Student: The target is a CoA-binding domain-containing protein, possibly just one domain of it, and the binder is a nanobody.

Target sequence: MSILVNKFSKIIVQGFTGKEGSFHSKKMISYGTPIIGGVTPGKGGKTHLGKPVFNTVEEAVKKLNANVSIIFVPPMFAYDAIIESIDSGIKIIVCITEGIPISDMLKIKNYINFKKK

Starting nanobody: DVQLVESGGGLVQAGGSLGLSCAASGTISSLNIMGWYRQAPGKQREMVATSSSGGSTNYADSAKGRFTISRDNAKNTVYLQMNSLKPEDTAVYYCNYQSLVIELSDFLYWGQGTQVTVSS

Predicted complex (target, then binder):
Amino acid sequence: MSILVNKFSKIIVQGFTGKEGSFHSKKMISYGTPIIGGVTPGKGGKTHLGKPVFNTVEEAVKKLNANVSIIFVPPMFAYDAIIESIDSGIKIIVCITEGIPISDMLKIKNYINFKKK
Amino acid sequence: DVQLVESGGGLVQAGGSLGLSCAASGTISSLNIMGWYRQAPGKQREMVATSSSGGSTNYADSAKGRFTISRDNAKNTVYLQMNSLKPEDTAVYYCNYQSLVIELSDFLYWGQGTQVTVSS
């Protein structure tokens, strides 16, 4: 099945407390999107938009059983954010960040292919 | 899996125009970026223009004002209109597709490339 973010998804937002993450998460929550928490390093334990904030994706997966990550981190940090989600067992990653260097996307492709072997 | 079918390209005189097209088929994400990259002999592949499914476009400085990217989301097809062509635009032009949804599957694909040659 191709990926659809729907009402049964358990969605976390990486970059949750940032400007882009806050703006888009507020809109998604008002639309009924099942955002259950977010990740912003250094702000774990806080609440944002009525949702728990974690320091890492792994914590969010363990605590909330998150299965989808939506990424709003700046382009320079997107590679690391995607790898963190893969390593934490997130199966579906929606990377909204634009401007990611093609070389970083190629590295991610190669990383995914190695994980499949 | 995604397949990219490129068309257009060929030989044109300096100052002339060419249109390229690229149709994507297979398992196409509704959130994607399609675009054109080019590679001249002895040079690294470089971005020319990209278009997101959400309507954002991006151009290399060398293409601004001369090239226009457009897309038909219903046909999963991207077009590059190249005007005022110069000999330095001579390169192999590659279509690129990137899914913004990473489902632990291949999300990045290249076309076979089409040659554009601009004679002086």

Where does the nanobody sit?

Tutor: On a largely hydrophobic surface comprising the target's strand from Ile92 to Cys95, the following loop and neighbouring helices. Numbering runs sequentially along each chain, without an antibody scheme. All structures and changes in binding here are computed, not measured. Each round is compared with the reference, the best design so far.

Student: What happens with Ser56 to Arg, in CDR2? The serine only grazes the target's Glu98.

Tutor: Predicted binding is essentially unchanged. Arginine packs against Glu98 and forms a salt bridge, but the binder's Leu108 loses its packing on the target's Met105, perhaps offsetting that gain. Serine stays.

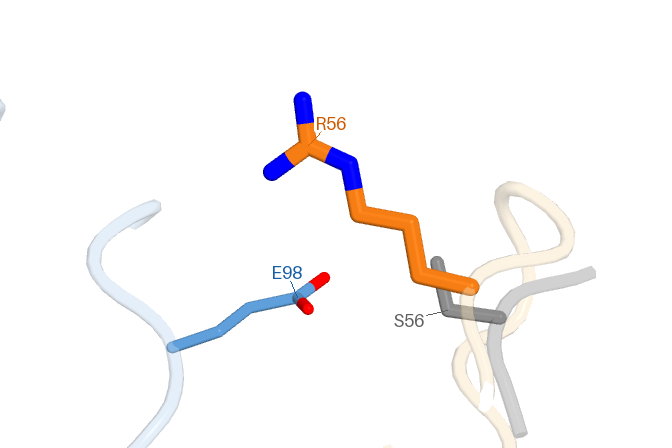
Ser56 to Arg near the target's Glu98, with the old side chain gray, the new one orange and target residues blue. The close-ups each come from a single predicted structure, whose polar contacts are dashed; the text counts only contacts that most of the models share.

Student: In CDR3, Phe107 lies against the target's Met105, Ile108, Lys109 and Ile112. What about Phe107 to Gly?

Tutor: That is predicted to be very damaging, and the nanobody can no longer be placed reliably. Removing the ring probably leaves a hydrophobic stretch of helix uncovered, and glycine may loosen the loop too.

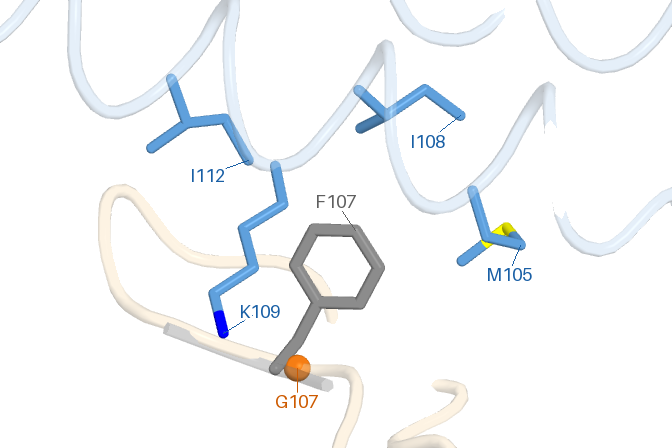
Phe107 to Gly, with the target's Met105, Ile108, Lys109 and Ile112.

Student: And Ser105 to Leu? This CDR3 serine brushes the target's Ile112 and Lys116.

Tutor: It ranks worse. Leucine only skims Lys116, and although the binder's Ser52 gains a hydrogen bond to Glu98, its Leu104 stops packing on the target's Ile86 and Ile112. The greasy side chain may disturb its neighbour while burying little itself.

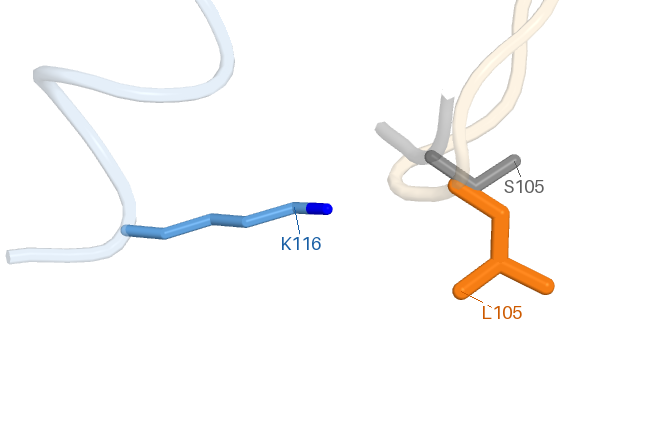
Ser105 to Leu beside the target's Lys116.

Student: Leu100, also in CDR3, makes a backbone-to-backbone hydrogen bond with the target's Cys95. How does Leu100 to Ala fare?

Tutor: Predicted affinity decreases. The bond survives and alanine packs on the target's Ile96, so the contacts don't explain the loss. Leucine's bulk may help support the loop.

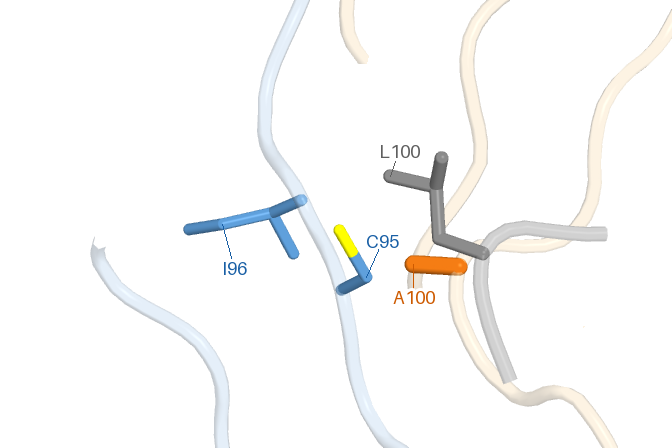
Leu100 to Ala, with the target's Cys95 and Ile96.

Student: What about Leu108 to Ile? This CDR3 leucine packs on the target's Met105 and Leu106, and its backbone hydrogen-bonds to Lys109.

Tutor: It is predicted to strengthen binding greatly and becomes the reference. Isoleucine keeps those contacts and adds packing on Lys109. The binder's Gln98 now rests on the target's Ile102, while the binder's own Ile102 loses its packing on the target's Ile82. Branching closer to the backbone probably fits this helix surface better.

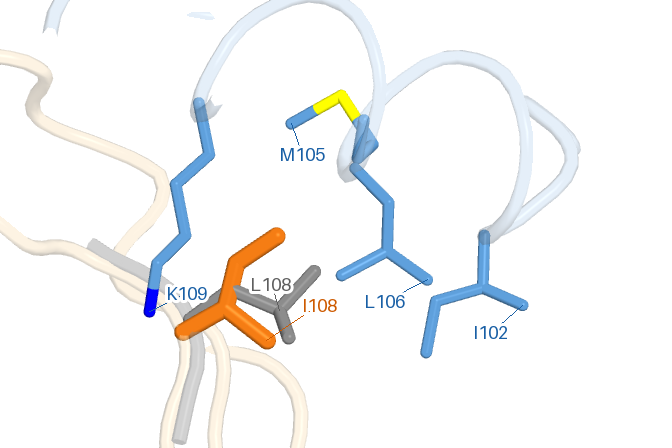
Leu108 to Ile, with the target's Ile102, Met105, Leu106 and Lys109.

Student: And Phe107 to Ile, where the ring still covers the target's Met105, Ile108, Lys109 and Ile112?

Tutor: Predicted binding is sharply reduced, with no dependable binding arrangement. Alongside the glycine result, this suggests that the patch needs a broad ring, beyond hydrophobicity alone.

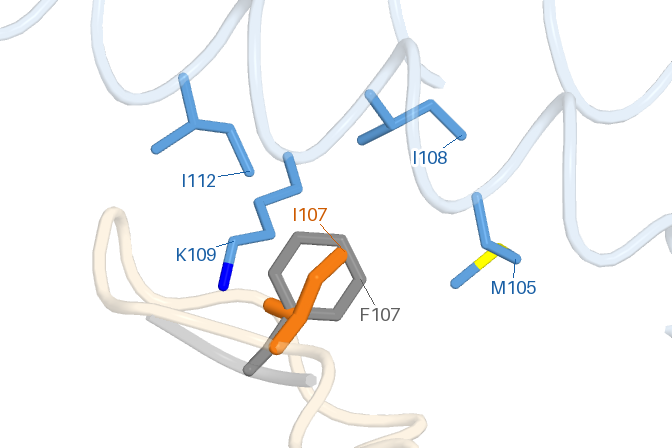
Phe107 to Ile, with the target's Met105, Ile108, Lys109 and Ile112.

Student: Leu104 in CDR3 packs on the target's Ile86 and Ile112. What does Leu104 to Ile do?

Tutor: It is predicted to weaken binding. Isoleucine packs on the target's Lys116 instead, although the binder's Ile102 regains Ile82. Early branching may keep this side chain from reaching the hydrophobic residues.

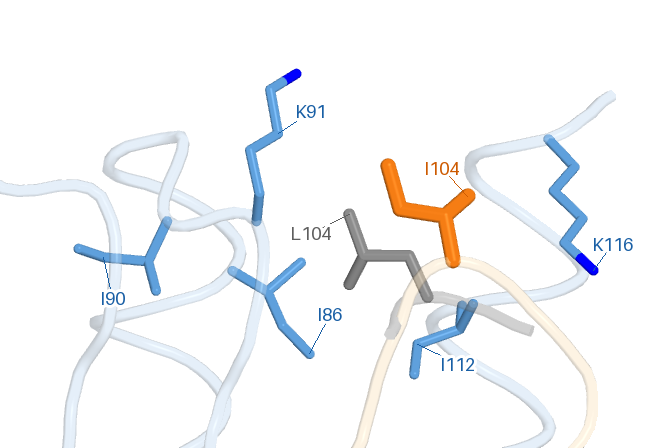
Leu104 to Ile, with the target's Ile86, Ile90, Lys91, Ile112 and Lys116.

Student: The binder's Ile102, in CDR3, pairs its backbone with the target's Ile93. What about Ile102 to Val?

Tutor: That ranks far worse. The backbone hydrogen bond remains, so the contacts offer no clear cause. Valine is one carbon smaller and may leave a gap between strand and helices.

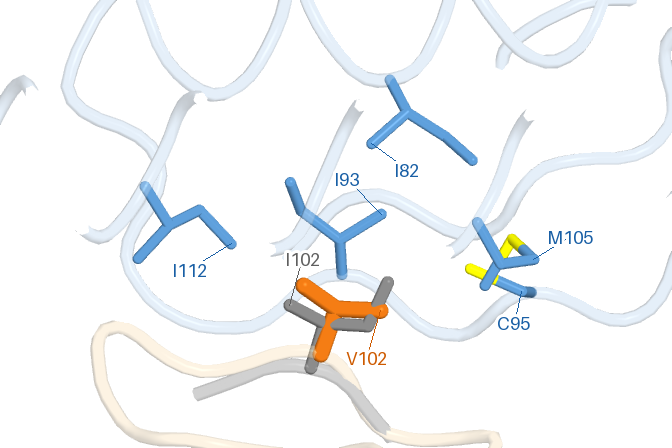
Ile102 to Val, with the target's Ile82, Ile93, Cys95, Met105 and Ile112.

Student: And Ile33 to Thr, in CDR1, where isoleucine has no lasting contact with the target?

Tutor: Predicted affinity falls. Threonine makes no steady contact either. The binder's Gln98 loses the target's Ile102, while the binder's Ile102 regains Ile82. The effect seems indirect, perhaps through poorer support for CDR3.

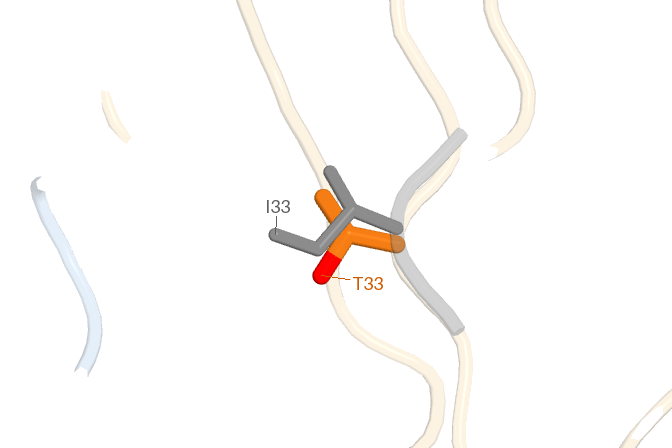
Ile33 to Thr, with no target residue close enough to draw.

Student: Back at the serine brushing the target's Ile112 and Lys116, how does Ser105 to Glu fare?

Tutor: It is predicted to be tolerated, without displacing the reference. Glutamate keeps the same faint contacts and forms no salt bridge with Lys116. The binder's Ile102 again picks up Ile82.

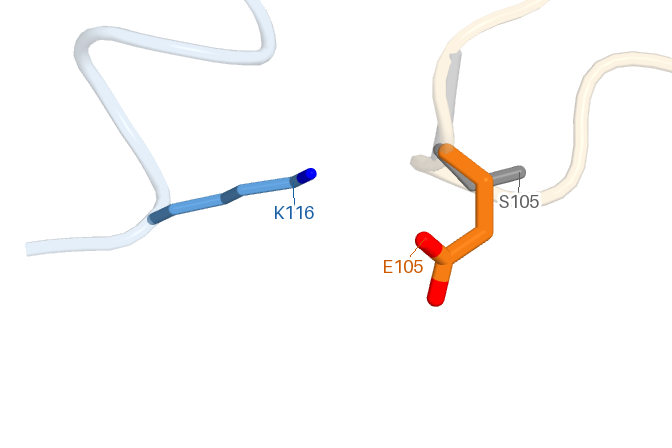
Ser105 to Glu beside the target's Lys116.

Student: What about the opposite charge by those same target residues, Ser105 to Lys?

Tutor: Predicted binding is about the same, so serine stays. The contacts match those seen with glutamate. This position is probably exposed to water, which would explain why either charge is accepted while leucine fares worse.

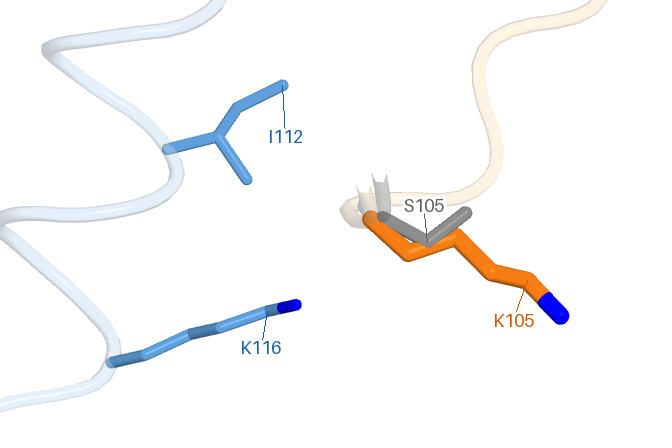
Ser105 to Lys, with the target's Ile112 and Lys116.

Student: Ser52 in CDR2 just reaches the target's Glu98. What happens with Ser52 to Ile?

Tutor: The substitution is predicted to be damaging. Isoleucine packs on Glu98, and the binder's Ile102 on Ile82, but a purely hydrocarbon side chain may crowd the carboxylate without offering a hydrogen bond.

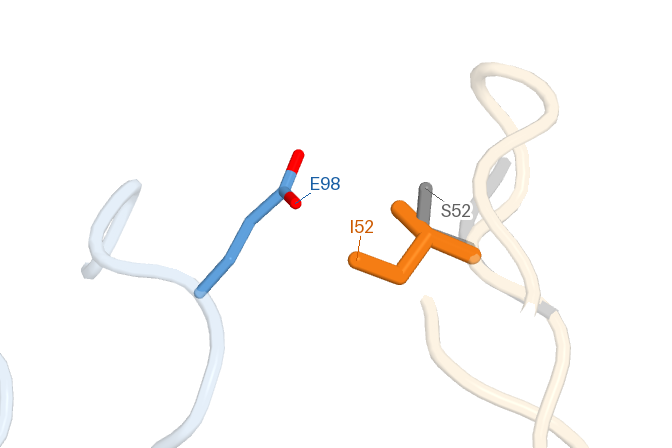
Ser52 to Ile beside the target's Glu98.

Student: The binder's Ile108 packs on the target's Met105, Leu106 and Lys109, with a backbone hydrogen bond to that lysine. And Ile108 to Phe?

Tutor: Predicted affinity drops steeply, and no trustworthy complex emerges. The ring is probably too bulky for a spot that accommodates leucine and favors isoleucine.

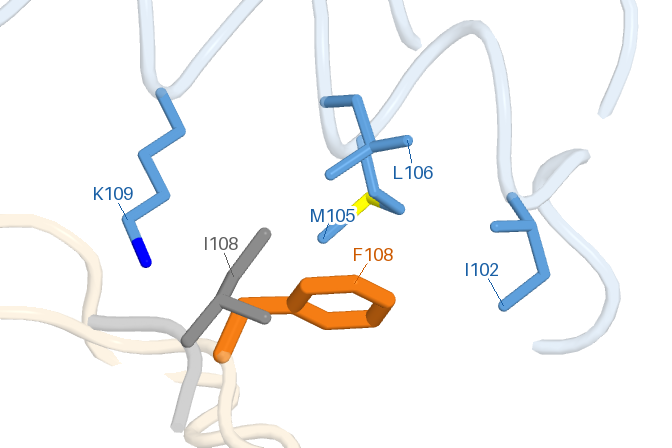
Ile108 to Phe, with the target's Ile102, Met105, Leu106 and Lys109.

Student: What about the binder's Ile102 to Met, at the backbone pairing with the target's Ile93?

Tutor: It is predicted to weaken binding greatly. Yet methionine keeps the hydrogen bond and packs on Ile82 and Ile93, while the binder's Val101 and Ile108 gain packing on the target's Val94 and Ile102, respectively. Those gains don't explain the outcome. With valine also faring badly, isoleucine's particular size and shape seem to matter.

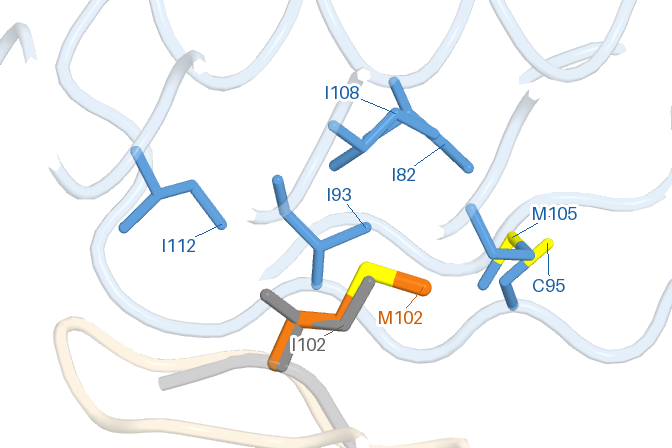
Ile102 to Met, with the target's Ile82, Ile93, Cys95, Met105, Ile108 and Ile112.

Student: Leu31 in CDR1 rests on the target's Met1. How does Leu31 to Phe do?

Tutor: It ranks worse, even though the ring spreads over the target's Met1, Ser2, Ile3 and Val94. The contacts leave this unexplained, though a chain end may be too mobile to reward extra packing.

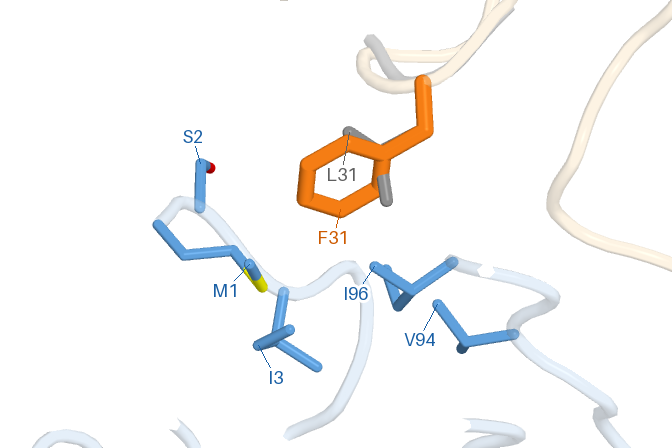
Leu31 to Phe, with the target's Met1, Ser2, Ile3, Val94 and Ile96.

Student: And Gly54 to Arg, in CDR2? The glycine has no consistent contact with the target.

Tutor: Predicted binding is improved, and Arg54 joins the reference. It only grazes the target's Ile96, so the reason is uncertain. Replacing glycine might steady the loop, or the positive charge might complement Glu98 from a distance.

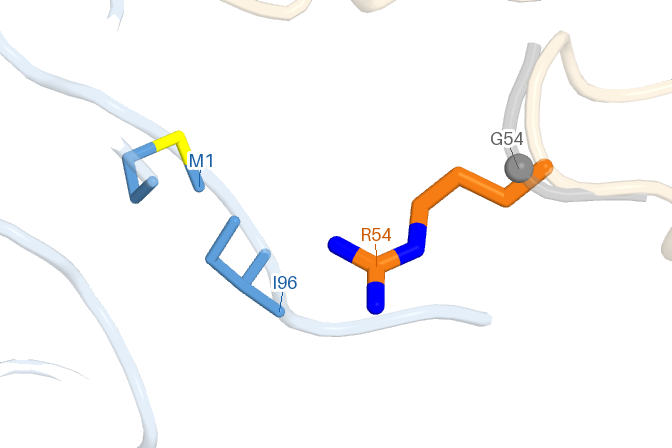
Gly54 to Arg, with the target's Met1 and Ile96.

Student: In this reference, Ser52 has no steady target contact. What about Ser52 to Tyr?

Tutor: That is predicted to be advantageous and is carried forward. Tyrosine packs on the target's Glu98 and hydrogen-bonds to the backbone of Gly99. The binder's Leu100 gains packing on Cys95, while its Leu104 loses packing on Ile112. Reach combined with a polar tip probably suits this loop better than isoleucine did, although that comparison predates Arg54.

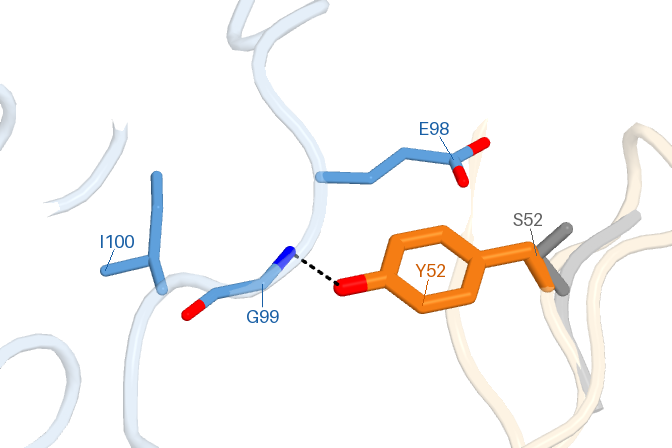
Ser52 to Tyr, with the target's Glu98, Gly99 and Ile100.

Student: Leu104 now only skims the target's Ile86, Ile90, Lys91, Ile93, Ile112 and Lys116. What does Leu104 to Met do?

Tutor: Predicted affinity hardly moves, so leucine stays. Methionine packs on Ile86, Ile93 and Ile112. It seems to reach this patch better than isoleucine, but its flexibility may cancel the benefit.

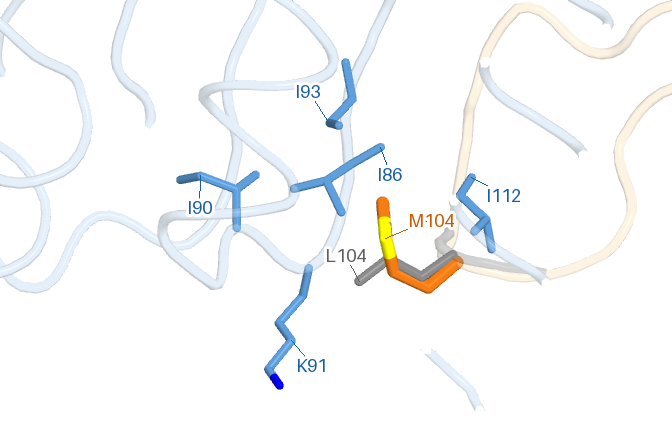
Leu104 to Met, with the target's Ile86, Ile90, Lys91, Ile93 and Ile112.

Student: Which design is best overall?

Tutor: The one combining Leu108 to Ile, Gly54 to Arg and Ser52 to Tyr. It ranks far better than the start, and its interface is predicted with confidence.

Final nanobody: DVQLVESGGGLVQAGGSLGLSCAASGTISSLNIMGWYRQAPGKQREMVATSYSRGSTNYADSAKGRFTISRDNAKNTVYLQMNSLKPEDTAVYYCNYQSLVIELSDFIYWGQGTQVTVSS

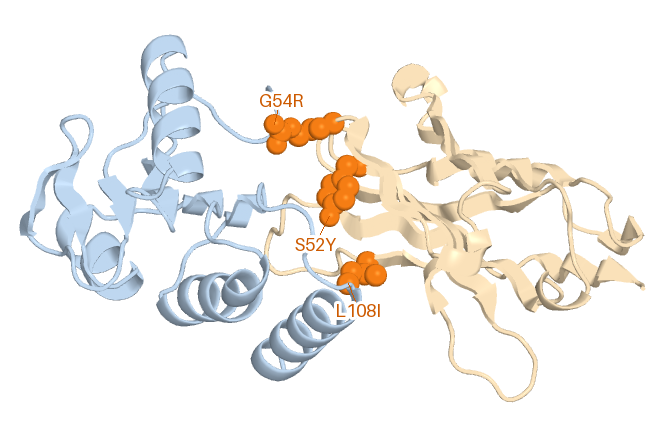
The final complex, with the target pale blue, the binder pale orange and side chains that differ from the start as orange spheres.

Student: So what does this target want from a binder?

Tutor: The predictions favor a closely fitted, hydrophobic CDR3. The binder's Leu100 and Ile102 pair their backbones with the target's Cys95 and Ile93, and both do better than the replacements tried. The binder's Phe107 and Ile108 cover the helix around the target's Met105 and Lys109, with a ring favored at the first position and a compact, branched chain at the second. The framework's Tyr37 and Trp110, which are never varied, pack on the target's Ile102 together with the binder's Gln98.

In CDR2, the predictions favor Tyr52, which offers packing and a hydrogen bond to the target's Glu98 and Gly99 loop, along with Arg54. Binder position 104 accepts leucine or methionine, and 105 does best staying polar.

They argue against shrinking Leu100 or Phe107, valine or methionine at binder position 102, a ring at 31 or 108, isoleucine at 52 or 104, and threonine at 33. Extra contacts alone are a poor guide to predicted binding, which appears to depend more on each side chain's fit.